The target is a putative pterin-4-alpha-carbinolamine dehydratase, or possibly one domain of it. Its site comprised an N-terminal helix, the loop following it, and a neighboring patch of mostly helical surface.

Target sequence: MRDRNIRVKERIKKYLKHHINMGESYRKLDNDEINIELSKLSNWELDNDRIRKTFEFKDFGDAFAFMTRMAIEVERINHHPEWFNVYNKIKVELTTHDVGGLSMYDFKLAKIMDDFEKVFL

Starting minibinder, 91 residues: PTFKELRAFYKQAKSILDAGGEKAAEEGIVDLVSFVKANGLEELFEPLAIKFVKKLDKAESEKEIRDAVSDLVDKFVEKYGRVLALEKAAQ

The predicted pose of the binder on its target:
């Protein structure tokens, strides 16, 4: 019974690892990795365990449209920004609390945000 | 997939897990992963799968293993249902 349950759990974990890229994205990045990923972004600033960018749009309508479009992607990757909107500006901060720093999810979301910003330019 | 397809997946997965048996947990995982991959939902699923493995590691009985898989199915369906609702609202 106990040995059977251990084997079932091991088979399930092996199956998941084979079909899903588990653990590669949900870990704390080191400084070299952060610098590489940060170099791929537009106007993001590193501050210890966070990256930050202030987005500025023509008006509130565009800023809210940006946030609305981002909400779909945020939910698809299950990774949520800290953001603050005043009229046409959105201050965004990204971090991964569970790892105590930055993970690839922070940089994936930042890249998506940069891409969506271009739609409004 | 549509809400109808998601609901059909959910009903089938819960039926397998509720029926029990020595393969129920593994079959539930295979069905879930198959649905995830068929619909390109790996990024949505990965964080849920990571948390599931932690819960699975703590499971000691067959029922606890099935319950962990059932919880994973519930969380996936909830998250993807939310994505579908947002997509519909944005049309």
């Amino acid at each position: 019974m106990r040995d059977r349950n251990i084997r079932v759990k091991e088979r399930i974990k092996k199956y998941l690892k084979h079909h899903i890229n588990m653990g590669e994205s949900y870990r704390k990045l080191d400084n070299d990795e952060i610098n590489i990923e940060l170099s791929k972004l537009s106007n993001w600033e590193l501050d210890n365990d966070r990256i930050r960018k202030t987005f500025e749009f023509k008006d509130f309508g565009d800023a809210f449209a940006f946030m609305t479009r981002m909400a779909i992607e945020v939910e698809r990757i299950n990774h949520h920004p800290e953001w603050f909107n005043v009229y046409n500006k959105i201050k965004v901060e990204l971090t991964t609390h569970d790892v105590g720093g930055l993970s690839m999810y922070d940089f994936k979301l930042a890249k998506i945000m940069d891409d969506f910003e271009k739609v409004f330019l | 997939p549509t809400f109808k397809e998601l609901r059909a997946f959910y009903k089938q997965a819960k039926s397998i897990l509720d029926a029990g048996g020595e393969k129920a947990a593994e079959e539930g995982i295979v069905d879930l992963v198959s649905f995830v991959k068929a619909n390109g939902l790996e990024e949505l699923f990965e964080p849920l799968a990571i948390k599931f493995v932690k819960k699975l590691d703590k499971a000691e009985s067959e029922k606890e293993i099935r319950d962990a898989v059932s919880d994973l199915v519930d969380k996936f369906v909830e998250k993807y249902g939310r994505v579908l609702a947002l997509e519909k609202a944005a049309q």

Binder helices 2 and 3 covered the target's I12, Y15, L16 and I20, with helix 3 continuing across the N21–Y26 loop and Y105. Binder helix 4 touched the target around N5 and at I72–N78.

All structures and effects here were computed, not measured, by comparing predicted interfaces. Each variant applied one or more swaps to the parent, the best design up to that point.

## Variant 1: L86I

L86I ranked level with the starting design, which remained the parent. On helix 4, isoleucine packed against target I72 and E75 just as leucine had, suggesting that this surface accepted either branching pattern.

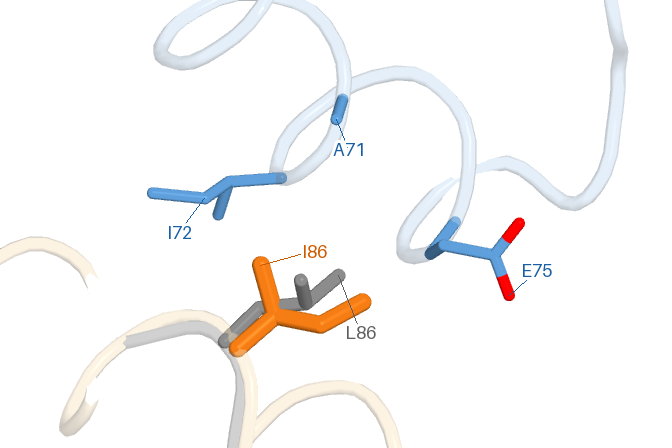
L86I beside target A71, I72 and E75, with the old side chain gray, the new one orange and target residues blue. Throughout, dashed lines are the polar contacts of just the one model drawn; the text counts only contacts that most of the models share.

## Variant 2: L44M + I65L

L44M + I65L ranked higher and became the parent. In helix 3, L44 had formed a backbone hydrogen bond with target R76. M44 still packed on R76 but also reached target N78, and its backbone bonded there instead. In helix 4, L65 added target V8 to isoleucine's contacts with N5 and K9. Binder E46 also gained hydrogen bonds to the target backbone at E24 and S25. Fuller packing may have helped, but neither swap was tested alone.

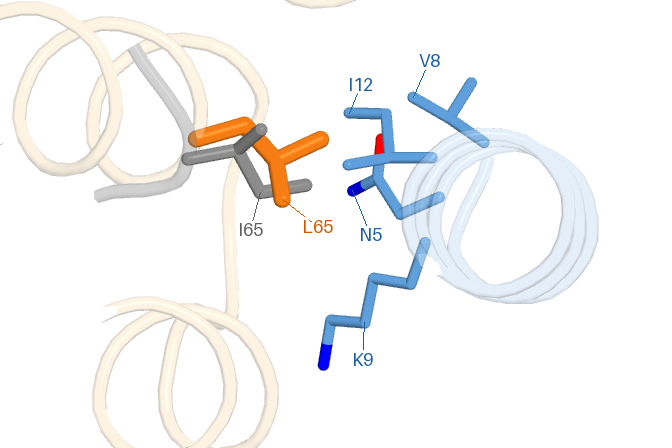
I65L with target N5, V8, K9 and I12.

## Variant 3: V30T

V30T left the ranking about the same and was not kept. Threonine, close to valine in shape, preserved the helix 2 contact with target Y15. Its hydroxyl found no hydrogen bond to the target.

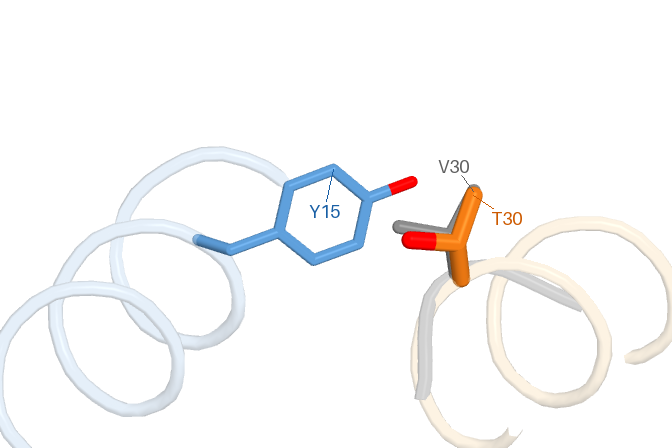
V30T next to target Y15.

## Variant 4: E60P

With E60P the modelled interface deteriorated, so the parent stayed. E60, in the loop before helix 4, had only grazed target N5, whereas proline made a backbone hydrogen bond to it. However, binder D57 lost its backbone bond to target K9, and binder E46 lost some contact with the target loop. The rigid ring may have shifted how helix 3 sat.

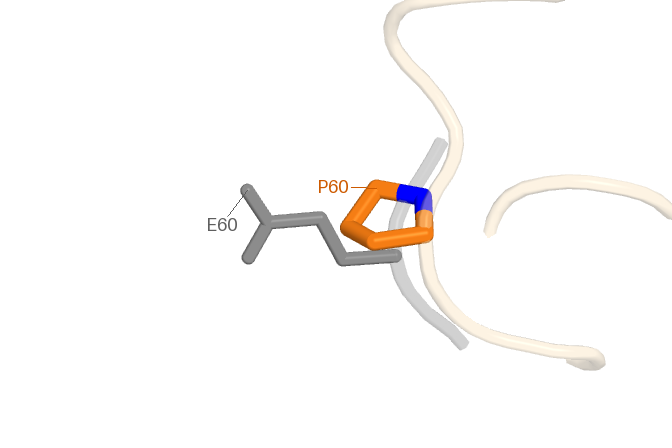
E60P, with no target residue near enough to be drawn.

## Variant 5: E46Q

E46Q was inferior by the score and was dropped. From helix 3, glutamate had packed against target M22, S25 and Y26 and hydrogen-bonded to Y105 and the backbone from G23 to Y26. Glutamine gave all this up for contact with target N21 alone, including a bond to its backbone. A carboxylate suits a cluster of backbone NH groups, and the amide apparently could not hold the same place.

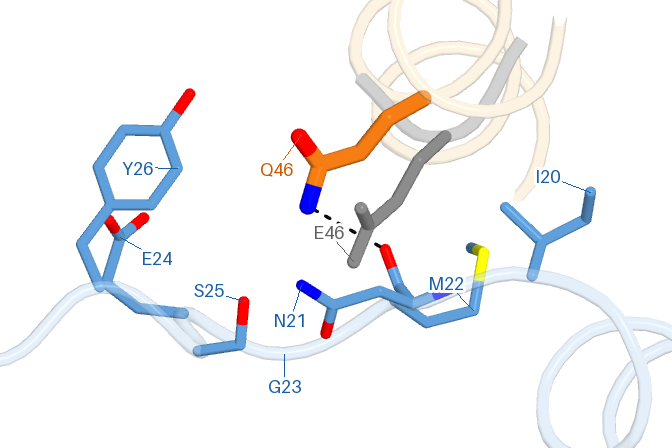
E46Q and the target stretch from I20 to Y26.

## Variant 6: E42D + L65M

E42D + L65M ranked lower, and neither swap was carried forward. M65 retained leucine's contacts with target N5, V8 and K9. In helix 3, E42 had brushed target I20, and D42 only brushed H19 and I20. Binder E46 lost its bonds to the target's E24 and S25 backbone, a possible cost that could not be assigned to either swap.

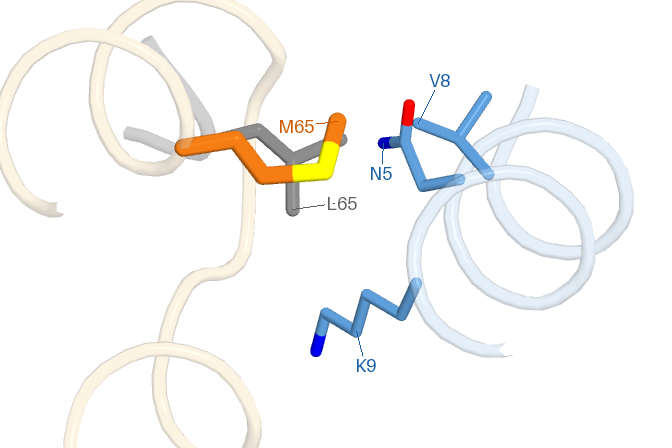
L65M against target N5, V8 and K9.

## Variant 7: E46M

E46M scored on a par with the parent and was not adopted. Methionine made none of glutamate's hydrogen bonds but packed against target I20, M22, Y26 and Y105. Hydrophobic contact seemed to compensate. Unlike glutamine, it stayed against the two tyrosines, so occupying this spot may have mattered more than carrying a charge.

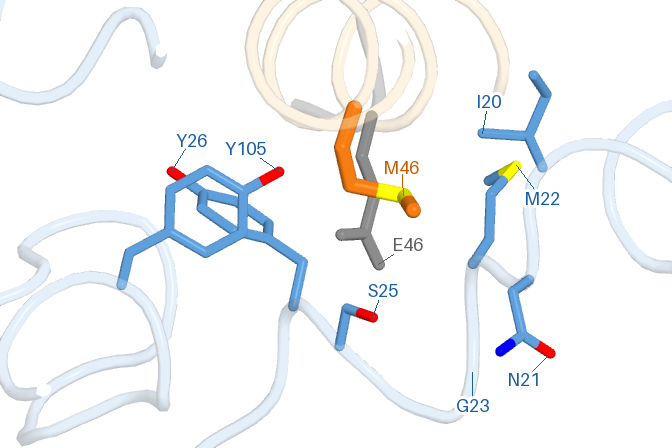
E46M among target I20, M22, Y26 and Y105.

## Variant 8: V36Y + I50Y

The modelled interface held steady with V36Y + I50Y, and the parent was retained. In helix 2, Y36 packed on target I20, which valine had hardly reached. In helix 3, I50 had lain against target M22 and Y26. Y50 kept Y26, added D98 and V99, and bonded to the D98 backbone. Binder E46 meanwhile lost target M22 and its bond to E24, perhaps offsetting the gains.

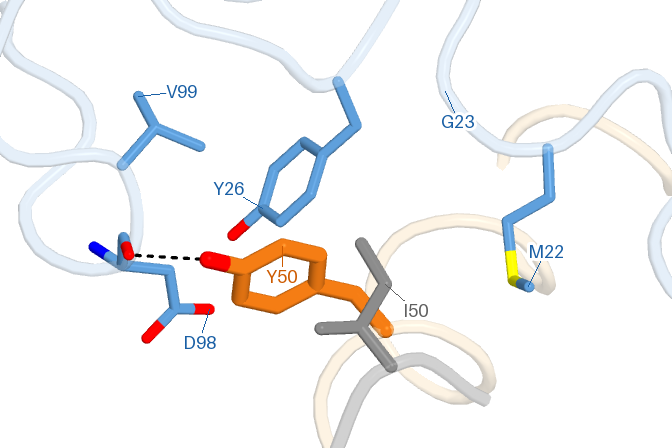
I50Y with target M22, Y26, D98 and V99.

## Variant 9: I50V

I50V improved the modelled interface and gave the next parent. One carbon smaller, valine kept target Y26 and released M22, while binder P47 replaced E43 in packing on target Y105. The contacts did not clearly explain the gain, though a smaller side chain may have let helix 3 settle more comfortably against the loop.

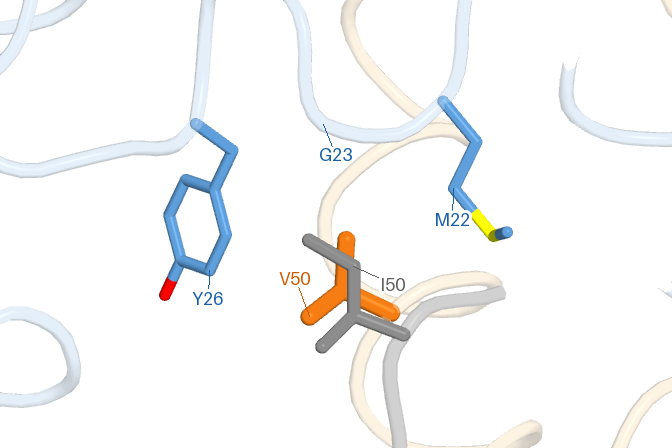
I50V near target M22, G23 and Y26.

## Variant 10: E46D + E87L

E46D + E87L ranked far lower and was discarded. Aspartate kept the bond to target Y105 but lost all of glutamate's loop contacts, probably for lack of reach. On helix 4, L87 traded a salt bridge with target R76 for packing on I72. Binder M44 also lost its backbone bond to target N78. Either swap could have driven the drop.

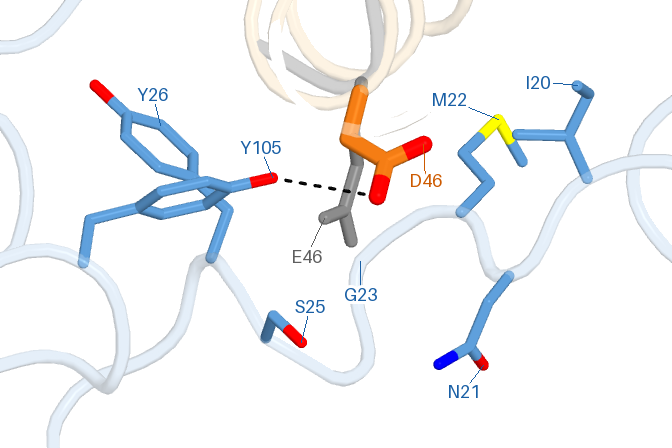
E46D facing the target's I20–Y26 stretch and Y105.

## Variant 11: E42L

E42L was far inferior by the score, leaving the parent in place. Glutamate had lightly touched target I20 and Y105, and leucine made similarly faint contact with H19 and I20. The clearer losses lay elsewhere: binder K37 packing on target H19, binder F45 packing on L16, and the binder M44 bond to N78. Position 42 may therefore have influenced how its neighbors sat.

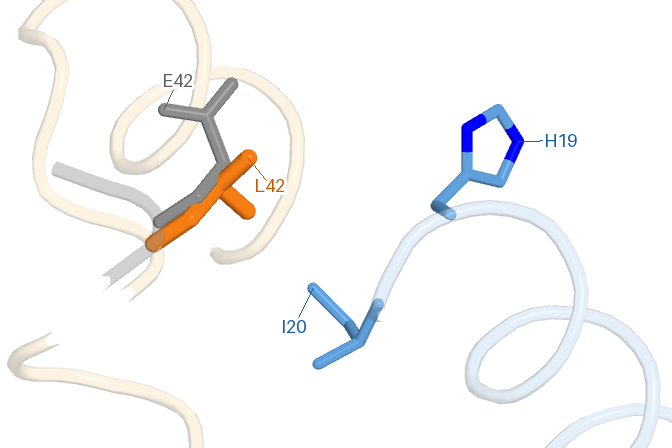
E42L beside target H19 and I20.

## Variant 12: E60D + L65F

E60D + L65F made no real difference to the ranking and was set aside. D60 stayed at the fringe of target N5, while F65 met the same target N5, V8 and K9 as leucine. Binder L56 lost its backbone bond to target K9. The ring appeared to fit, but found no additional partner.

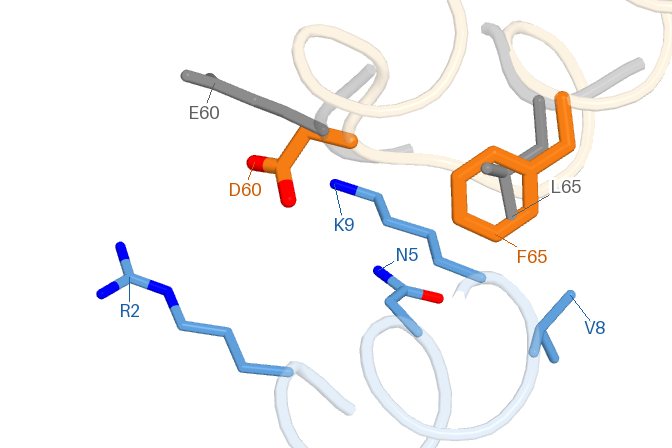
L65F and E60D with target R2, N5, V8 and K9.

## Variant 13: K51L

Under K51L the modelled interface deteriorated, and the swap was rejected. This helix 3 lysine had formed a salt bridge with target D98, whereas leucine had no stable contact with the target. The binder M44 bond to target N78 also disappeared. Losing the charge pair was a plausible cause.

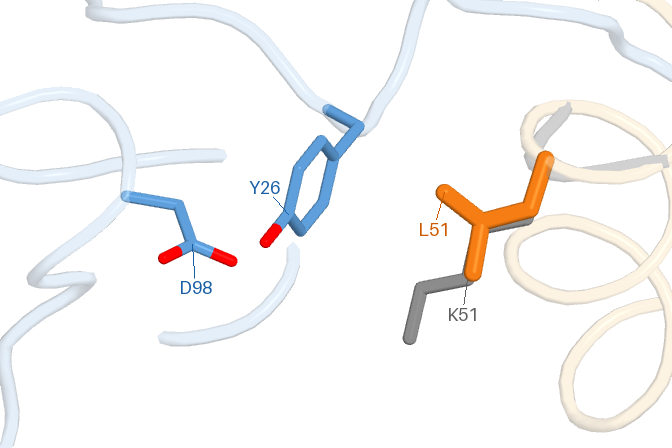
K51L near target Y26 and D98.

## Variant 14: L41Y + E43A

L41Y + E43A ranked far below the parent and went no further. Both positions lay early in helix 3. Y41 packed on and hydrogen-bonded to target R76, which leucine had scarcely touched. A43 kept the backbone bond to target Y105 and packed on I77, but could not maintain glutamate's salt bridge with K108. Binder M44 lost target N78 as a bonding partner, and binder E46 lost part of its hold on the loop. Crowding, the missing charge or both may have been responsible.

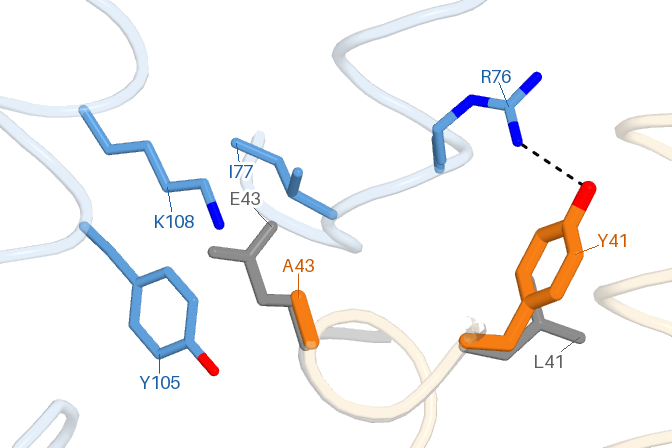
E43A and L41Y with target R76, I77, Y105 and K108.

## Variant 15: K79Q

K79Q was superior by the score and took over as parent. On helix 4, lysine had packed on and hydrogen-bonded to target N78. Glutamine kept the packing and bonded instead to both the side chain and backbone of target E75, which may have suited its neutral amide. Binder E42, E43 and E46 also gained packing on target I20, I77 and Y105, respectively.

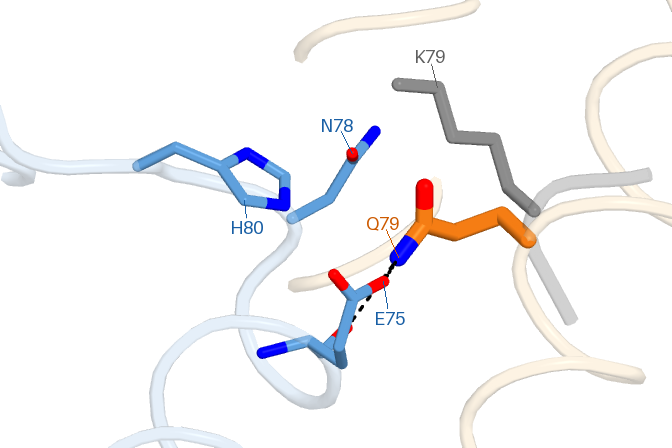
K79Q with target E75, N78 and H80.

## Variant 16: E26N

E26N ranked alongside the parent, which was kept. In helix 2, glutamate had packed on target V8 and I12 and formed a salt bridge with R11. The shorter, neutral asparagine only skimmed R11 and I12, so those contacts apparently contributed little.

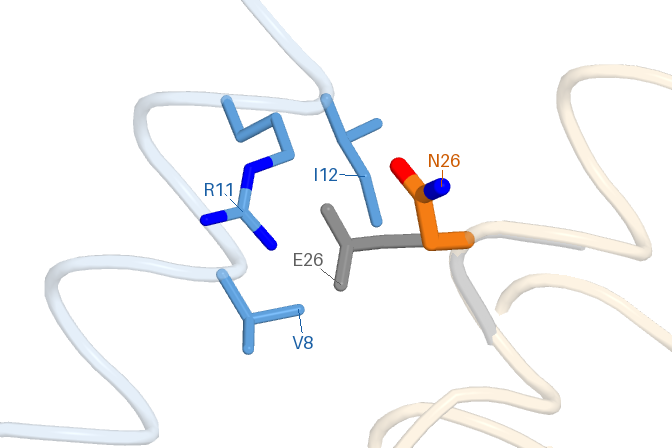
E26N beside target V8, R11 and I12.

## Variant 17: V53I + Q79K

The modelled interface deteriorated sharply with V53I + Q79K, and the parent stood. In helix 3, I53 touched target K13 and M22 as valine had. Restoring lysine exchanged the bonds to target E75 for one to N78, and the packing that binder E42, E43 and E46 had gained with glutamine vanished. This agreed with variant 15, although isoleucine's extra bulk may have added to the loss.

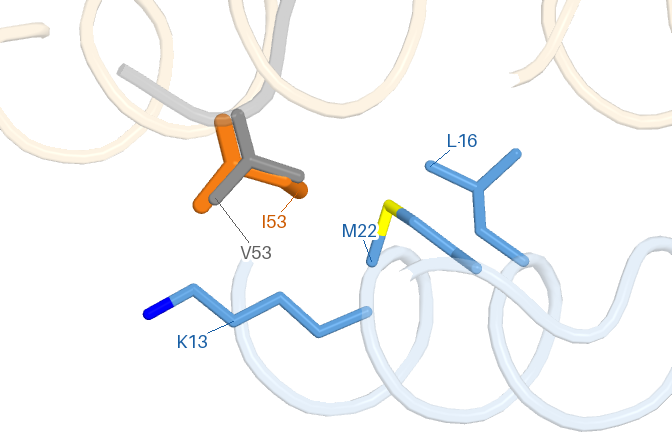
V53I with target K13, L16 and M22.

## Variant 18: E62F + R82H

E62F + R82H ranked lower and was not retained. Both swaps were in helix 4. F62 packed on target M1, R4 and N5, where glutamate had only grazed N5. H82 reduced arginine's salt bridge with target E75 to a hydrogen bond, and binder E42 lost its packing on target I20. New contact at a possibly mobile terminus may not have repaid the lost charge pair, but the swaps were not separated.

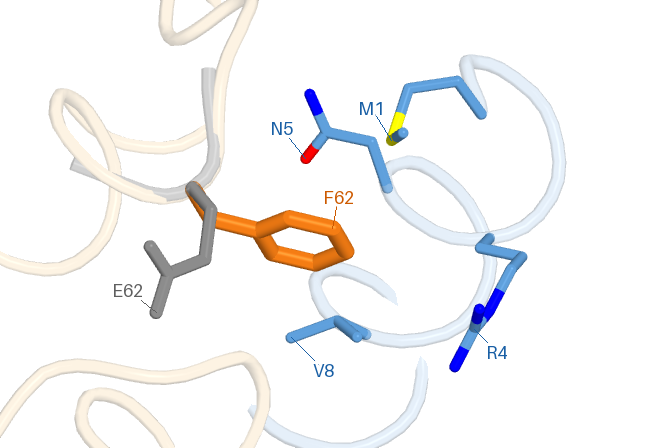
E62F against target M1, R4, N5 and V8.

## The final design and what the target wants

Variant 15 was the best overall, carrying L44M + I65L + I50V + K79Q. It ranked far higher than the starting design, and its interface was predicted with confidence.

Final sequence: PTFKELRAFYKQAKSILDAGGEKAAEEGIVDLVSFVKANGLEEMFEPLAVKFVKKLDKAESEKELRDAVSDLVDKFVEQYGRVLALEKAAQ

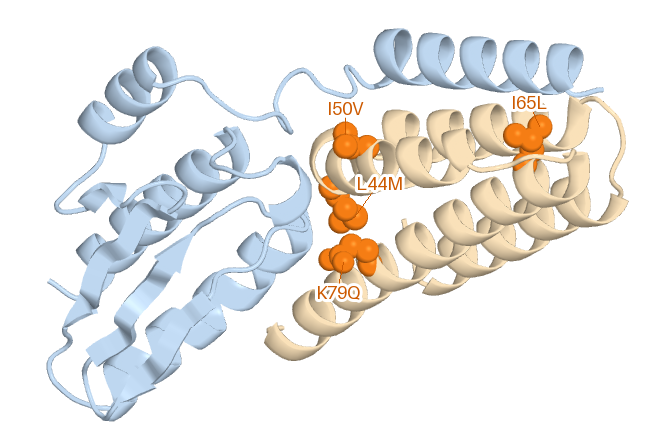
The final complex, with the target pale blue, the binder pale orange and side chains that differ from the start as orange spheres.

The predictions favor a hydrophobic face over target I12, Y15, L16 and I20, supplied here by binder I29, V30, V33, F45, F52 and L56, most of which were never varied. At the target loop, they favor a long side chain at binder position 46 that reaches Y26 and Y105, either glutamate for hydrogen bonding or methionine for packing, with a small valine at 50.

Around target E75–N78, they favor glutamine at binder 79 and methionine at 44, the latter introduced together with leucine at 65. Several lower-ranking variants lost the backbone bond from binder M44 to target N78. The predictions also support pairing binder K51 with target D98. Pairing binder E43, R82 and E87 with target K108, E75 and R76 looks prudent, though each was removed only alongside another swap.

Binder positions 26, 30 and 86 tolerated the swaps tried. The predictions argue against proline at 60, glutamine at 46, and leucine at 42 or 51, and more tentatively against aspartate at 42 or 46. Adding aromatic bulk brought no net gain in any variant that included it.